Designing a nanobody against a mussel caspase recruitment domain

The target is a caspase recruitment domain-containing protein from Dreissena polymorpha, possibly just one domain of it: MILDVKDEFDSRYGKKYIAIMADTIKPLIVPSKVTCYLRSTRVISEEEVQLINNAEMMQGIEKAVDTLLDKMQQRHVYWYSHFVEALRHADMTEAVELLDIPELHTGIMLYNV

The starting nanobody, numbered sequentially along its chain, is: QVQLVESGGGLVQAEGSLRLSCLVSGDVGKILLLGWYRQAPGKQREFVARIISNGNIFYADSVRGRFTISKDNSKKTLYLQMGSLQPEDTAVYYCRLLSKEGYWGQGTQVTVSS

Folding the sequences together gives this model.
């Protein structure tokens, strides 16, 4: 299968970028607002919402965000774009600014700094 | 109370260099992002360079290799060293700071003549 630049970013480079940024963005995210949008658009299942909610109750918000990201990465070649869209809809504007940069739109994560 | 003041802009000939500064004043709290954006006449504001709180630095493709972003925490100053300037680099350059809230500077004009 031949992937275009966007597909390659979402499935491969998005994972690397999230790993770099995860600890910076986790405090900016309200998991329930993000999962509400993702469930309503059927990107994640109700069972996955419950896993994330349970992680929040038992282990805290940062673990809930980890669980959310893990499920997103497993589901969908466009998971990164869907995740940023969900953040934007949920008014997580600081997280969106950190994750929605021009290099990502070109599908190239070229440089480590 | 937070204020971003850019300086260092001006008129320069093509292939020249400029260094922009952005002085940050006030109580900003934890800084998540410091960066530079620019807006050319008739165009939308575009990303140029940024430093993230984790230390990672990102550049727009159009400036990579020619521009260098840096900061001096003791002086509360963000810098943009611009080299090999071309007429298409002509724009108003804005400092961006993201913390609990987002802040923009007033901008500094950079004009590159041919």
């Amino acid at each position: 299968m031949i992937l275009d630049v966007k597909d390659e970013f979402d499935s491969r480079y998005g994972k690397k970028y999230i790993a770099i940024m995860a600890d910076t963005i986790k405090p900016l995210i309200v998991p329930s607002k993000v999962t509400c949008y993702l469930r309503s658009t059927r990107v994640i299942s109700e069972e996955e919402v419950q896993l994330i909610n349970n992680a929040e109750m038992m282990q805290g918000i940062e673990k809930a965000v980890d669980t959310l990201l893990d499920k997103m990465q497993q589901r969908h070649v466009y998971w990164y774009s869907h995740f940023v869209e969900a953040l934007r809809h949920a008014d997580m504007t600081e997280a969106v600014e950190l994750l929605d940069i021009p290099e990502l739109h070109t599908g190239i994560m070229l440089y480590n700094v | 109370q937070v204020q971003l003041v850019e300086s260092g802009g001006g008129l320069v000939q093509a292939e020249g260099s400029l260094r922009l500064s952005c002085l940050v004043s006030g109580d900003v709290g934890k800084i998540l992002l410091l960066g530079w954006y620019r807006q050319a006449p008739g165009k939308q504001r575009e990303f140029v360079a940024r430093i993230i709180s984790n230390g990672n630095i990102f550049y727009a493709d159009s400036v990579r290799g020619r521009f260098t972003i840096s900061k001096d925490n003791s002086k509360k100053t963000l810098y943009l060293q611009m080299g090999s300037l071309q007429p298409e680099d002509t724009a108003v350059y804005y400092c961006r700071l993201l913390s609990k809230e987002g802040y923009w500077g007033q901008g500094t004009q950079v004009t590159v003549s041919s």

Every structure and binding outcome here comes from prediction rather than measurement.

The first mutant puts serine in place of the nanobody's Arg50, in CDR2, and is predicted to impair binding severely. Arg50 hydrogen bonds to the backbone of target Glu97, whereas the mutant has no reliable docked position. Serine is probably too short to make that connection. The starting design remains the parent, the best design so far.

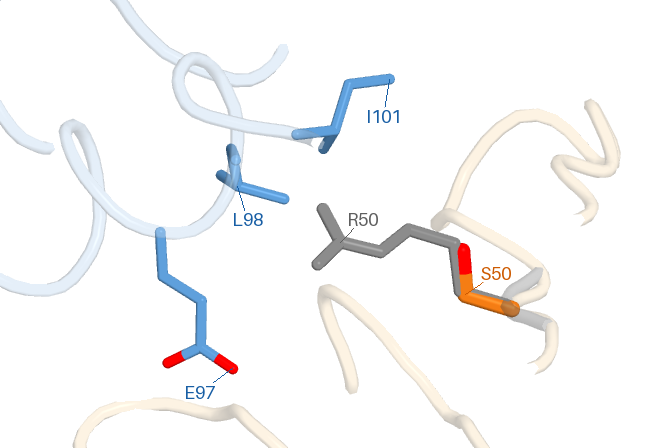
Serine for Arg50, overlaid on the parent's pose near target Glu97, Leu98 and Ile101, with the old side chain gray, the new one orange and target residues blue. Throughout, dashed lines are the polar contacts of just the one model drawn; some don't hold up in repeat predictions, and the text doesn't count them.

With serine in place of Gly29 in CDR1 and phenylalanine in place of both Asn54 and Asn56 in CDR2, the modelled interaction gets stronger. Position 29 has no consistent contact either way. Asn54's hydrogen bond to the backbone of target Ile20 gives way to Phe54 packing against Ile20 and Met21. Asn56 only grazes the target, while Phe56 rests on its Tyr17 and Ile20.

The nanobody also shifts: its Leu32 leaves target Leu28 for Leu98, its Leu33 meets Glu97, and its Arg50 adds a hydrogen bond to the backbone of Asp100. Covering a greasy helix face with rings plausibly helps, though no single substitution can take the credit. All three carry forward in the new parent.

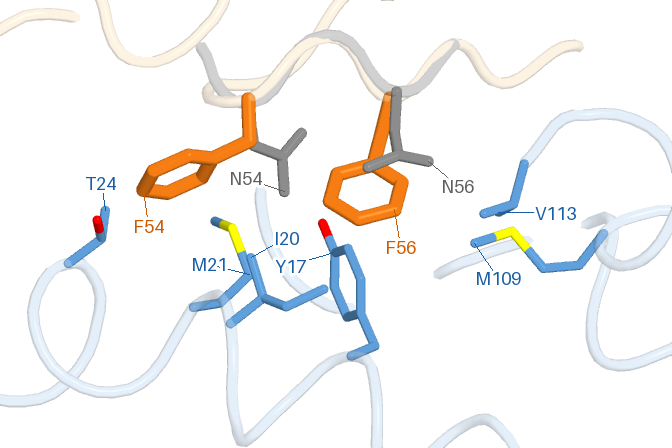
Phenylalanines for Asn54 and Asn56 near target Tyr17, Ile20 and Met21, with the old binder overlaid on the new pose.

Isoleucine in place of Phe54, leucine in place of Phe56 and tryptophan in place of Phe58 make a far poorer predicted binder. The parent's three CDR2 rings cover target Tyr17, Ile20, Met21, Ile101 and Pro102, but the mutant cannot be placed with confidence. All the replacements are hydrophobic, so shape seems to matter too.

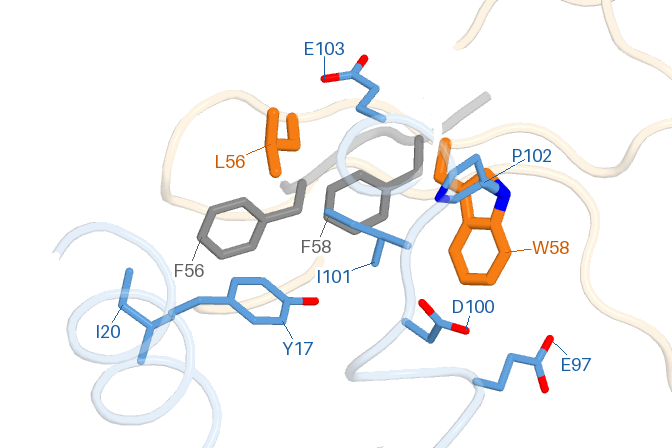
Tryptophan for Phe58 and leucine for Phe56, near target Tyr17, Ile20, Ile101 and Pro102.

Glutamine in place of Phe54 leaves predicted binding about the same. It still lies against target Ile20 and Met21, and its amide adds a hydrogen bond to Thr24. That may offset two losses: the nanobody's Arg50 lets go of target Asp100, and its framework Arg64 of Glu103. A ring is apparently optional here, but the parent keeps Phe54.

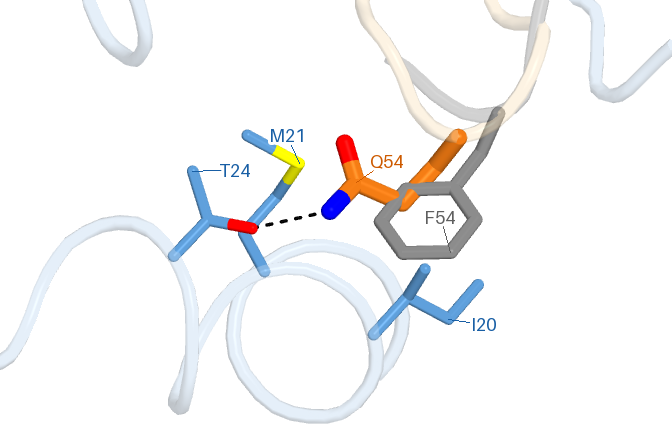
Glutamine for Phe54, beside target Ile20, Met21 and Thr24.

For tryptophan in place of Phe58 alone, the predicted effect is strongly negative. Phe58 sits against target Tyr17, Ile101 and Pro102, and the mutant finds no dependable pose. The double ring is probably too bulky for this spot, which could be enough to explain the earlier triple mutant that contains it.

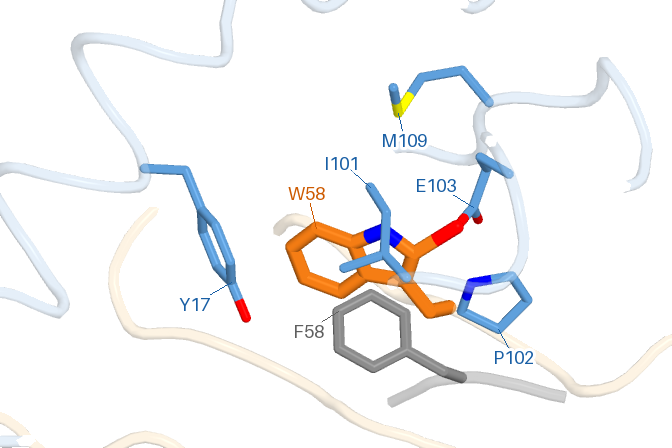
Tryptophan for Phe58, near target Tyr17, Ile101 and Pro102.

The next mutant has tryptophan in place of Phe54 and, in CDR3, phenylalanine in place of Arg96 and tyrosine in place of Leu98. The modelled interaction gets much weaker, with no convincing pose. In the parent, Arg96 forms a salt bridge with target Glu97, and the nanobody's Leu98 touches target Glu94 and Leu98. Lost charge or added bulk could be responsible.

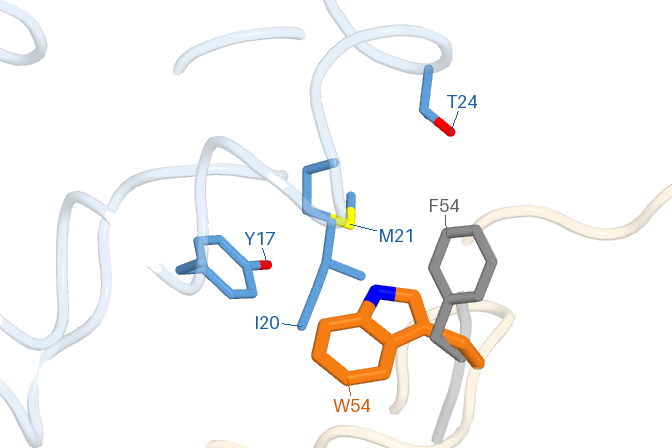
Tryptophan for Phe54, overlaid on the parent's pose near target Tyr17, Ile20, Met21 and Thr24.

Tyrosine in place of Phe58 is predicted to impair binding. The ring keeps target Tyr17, Ile101 and Pro102 and now also reaches Glu103, which the nanobody's Arg64 no longer touches. Together with the tryptophan result, this suggests little tolerance for anything larger than phenylalanine, even by a hydroxyl.

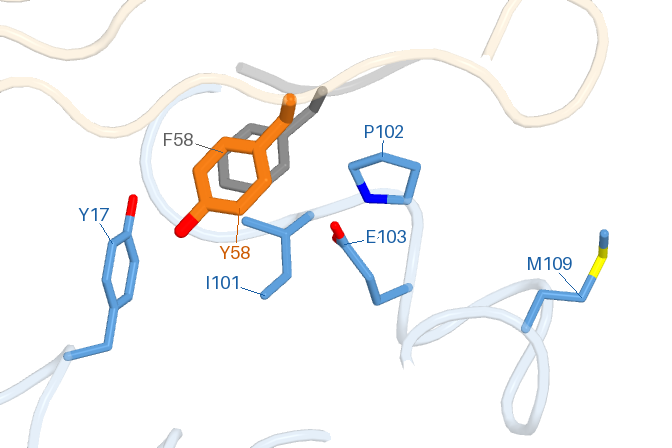
Tyrosine for Phe58, near target Tyr17, Ile101, Pro102 and Glu103.

Aspartate in place of Arg50, asparagine in place of Ser53 and tyrosine in place of Phe58 give a much poorer predicted binder. It docks differently: Asp50 has no lasting contact, position 53 brushes target Lys16 instead of Met21, and Tyr58 moves to Leu110. An acid is a doubtful substitute for the arginine that holds the backbone of target Glu97 and Asp100, though the other changes may contribute.

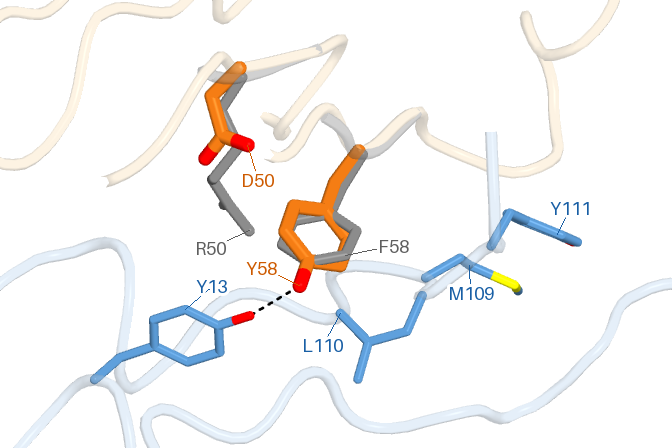
Tyrosine for Phe58 and aspartate for Arg50, with the old binder overlaid on the new pose and target Tyr13, Met109, Leu110 and Tyr111 drawn.

With arginine in place of the nanobody's Leu98, the predicted effect is negative. Arginine stays against target Glu94 and gains a salt bridge with Glu97, but gives up target Leu98, while the nanobody's Arg64 loses Glu103. Since Arg96 already pairs with Glu97, another positive charge may be worth less than the hydrophobic contact it replaces.

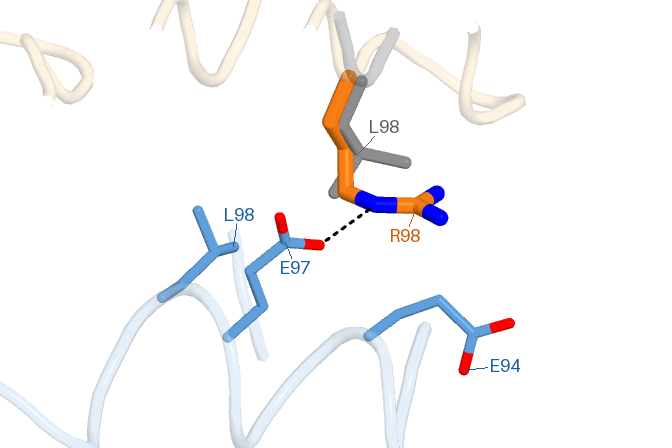
Arginine for the nanobody's Leu98, beside target Glu94, Glu97 and Leu98.

Isoleucine in place of Phe54 weakens the modelled interaction. It touches the same target residues, Ile20 and Met21. The nanobody's Arg64 loses target Glu103, but that also happens with glutamine at no net cost, so the contacts offer little explanation. Perhaps a side chain that branches next to the backbone fits less well.

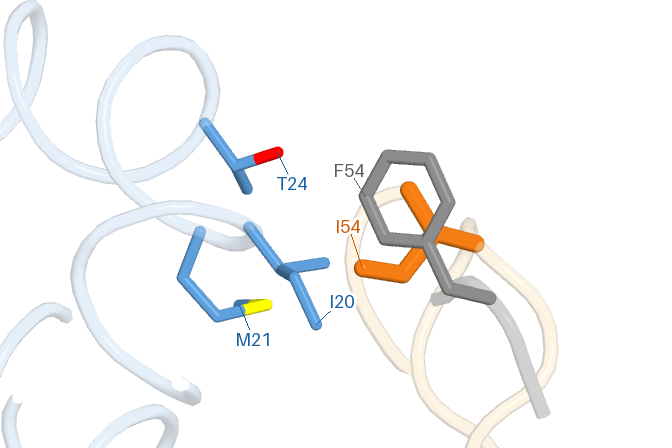
Isoleucine for Phe54, beside target Ile20, Met21 and Thr24.

Tryptophan in place of Phe54, tyrosine in place of Phe56 and valine in place of Phe58 are together predicted to impair binding. The pose shifts, taking Trp54 to target Tyr17 and Tyr56 to Ile101 and a hydrogen bond with Glu103, while Val58 retains only Pro102. The nanobody's Arg96 gains a salt bridge with target Glu94, but its Phe47, Arg50 and Ile52 lose Pro102, Asp100 and Met21, respectively. The new polar contacts seem not to repay the packing lost on target Ile20 and Met21.

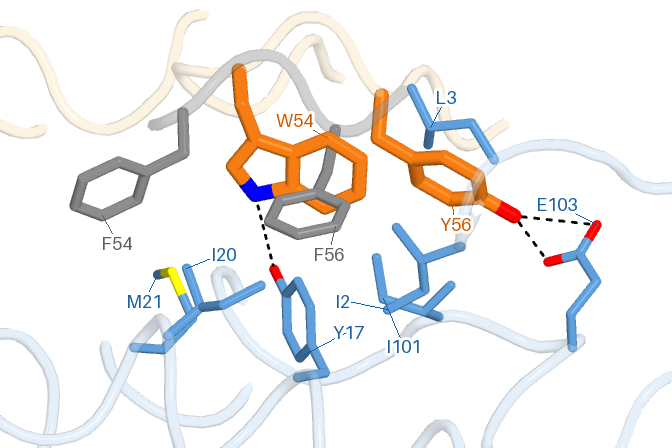
Tyrosine for Phe56 and tryptophan for Phe54, with target Tyr17, Ile20, Met21, Ile101 and Glu103.

Phenylalanine in place of Leu32, in CDR1, has a large negative predicted effect. The leucine nestles against target Thr24 and Leu98, whereas the mutant has no trustworthy pose. There may be too little room for a rigid ring.

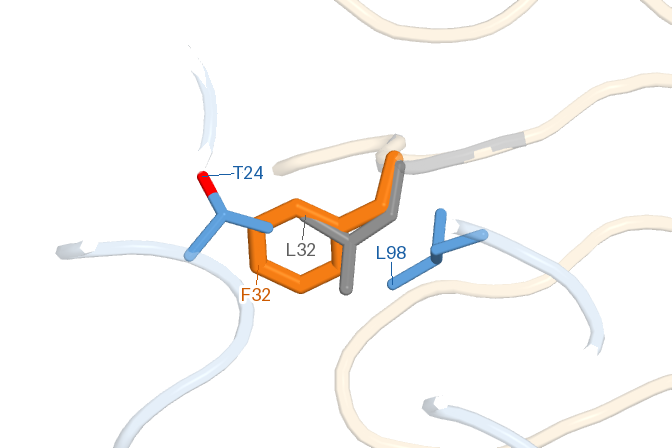
Phenylalanine for Leu32, overlaid on the parent's pose beside target Thr24 and Leu98.

Valine in place of Ile52, in CDR2, makes a better predicted binder. Isoleucine packs against target Met21 and Leu98, while valine only skims Tyr17 and Leu98. However, the neighbouring Ser53 now presses on Met21, so trimming one carbon may let the loop settle more comfortably. This mutant becomes the parent.

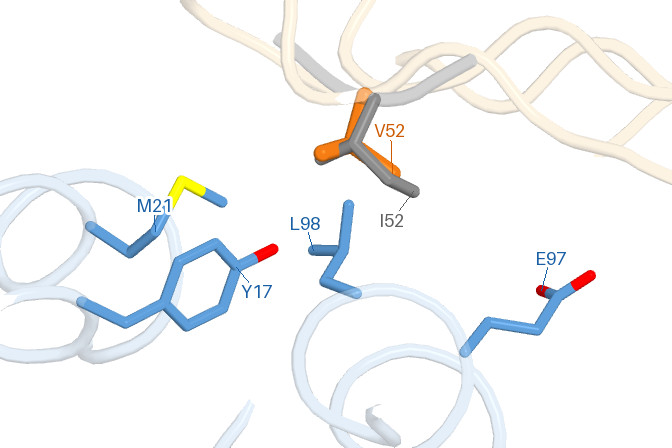
Valine for Ile52, near target Tyr17, Met21, Glu97 and Leu98.

With proline in place of Leu33, asparagine in place of Phe56 and methionine in place of Phe58, the modelled interaction gets far weaker. No credible pose remains. The parent's Leu33 lies against target Glu97 and Leu98, and its two rings flank Tyr17. Removing the rings and constraining the CDR1 backbone with proline are both plausible causes.

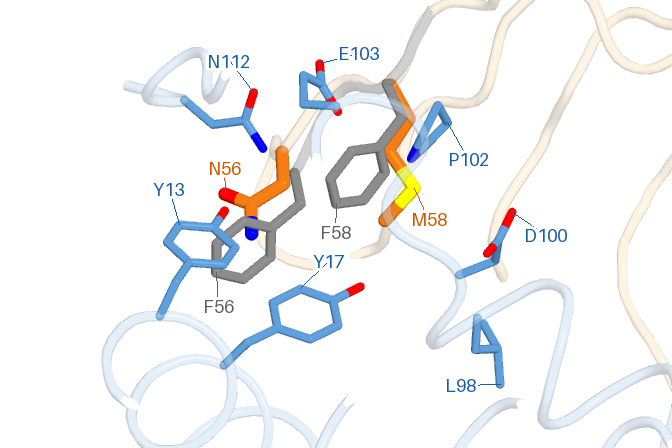
Methionine for Phe58 and asparagine for Phe56, overlaid on the parent's pose near target Tyr17, Pro102 and Glu103.

Isoleucine in place of Ser53 is predicted to improve binding. Both residues contact target Met21, so the gain probably reflects a better match: a larger, nonpolar side chain can cover more of the methionine than a small hydroxyl-bearing one. Ile53 joins Val52 in the new parent.

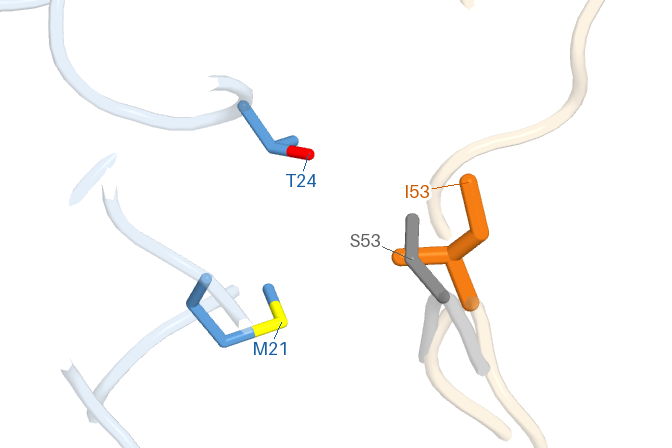
Isoleucine for Ser53, beside target Met21 and Thr24.

Valine in place of Ile53, leucine in place of Phe56 and isoleucine in place of the nanobody's Leu98 are predicted to impair binding sharply. Val53 keeps target Met21 and adds Thr24, Leu56 keeps Tyr17 but loses Ile20, and Ile98 keeps Glu94 but trades target Leu98 for Glu97. The nanobody's Val52, which in this parent rests on target Met21, moves to Leu98. These conservative changes may add up to looser hydrophobic packing, though their separate costs are unknown.

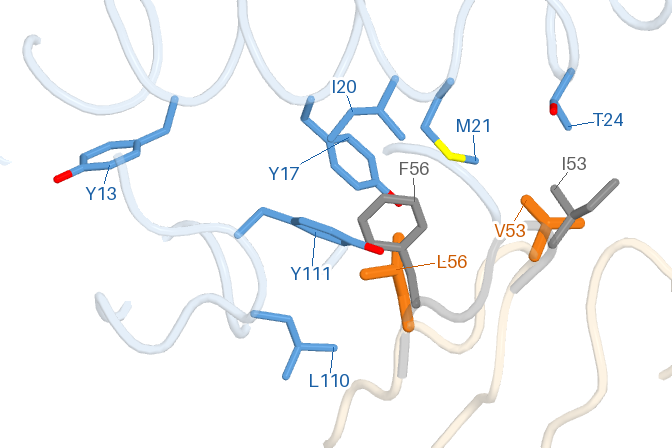
Leucine for Phe56 and valine for Ile53, near target Tyr17, Ile20, Met21 and Thr24.

The best design overall carries Ser29, Val52, Ile53, Phe54 and Phe56. It is a far better predicted binder than the start, with moderate confidence in its modelled interface. Its sequence is: QVQLVESGGGLVQAEGSLRLSCLVSGDVSKILLLGWYRQAPGKQREFVARIVIFGFIFYADSVRGRFTISKDNSKKTLYLQMGSLQPEDTAVYYCRLLSKEGYWGQGTQVTVSS

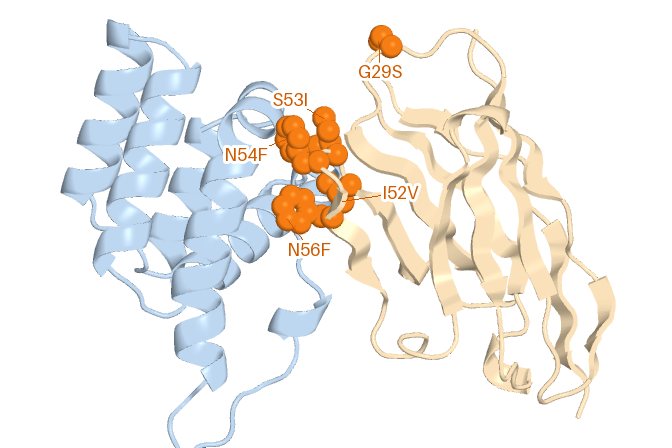
The final complex, with the target pale blue, the binder pale orange and side chains that differ from the start as orange spheres.

Against this target, the predictions favor a close-fitting, largely hydrophobic CDR2 over the helix bearing Tyr17, Ile20 and Met21. That means valine at nanobody position 52, isoleucine at 53, phenylalanine or glutamine at 54, and phenylalanine at 56 and at 58, where the ring also reaches target Ile101 and Pro102. Leucines at nanobody positions 32, 33 and 98 gather around target Leu98.

The favored polar anchor is the nanobody's Arg50, reaching the backbone of target Glu97 and Asp100. Its Arg96 and Tyr37 also engage Glu97, its Arg64 pairs with Glu103, and its Phe47 covers Pro102, though none of these four is tested alone. The predictions argue against shortening Arg50, enlarging Leu32 or Phe58, putting isoleucine at 54, or trading the nanobody's Leu98 for an extra salt bridge.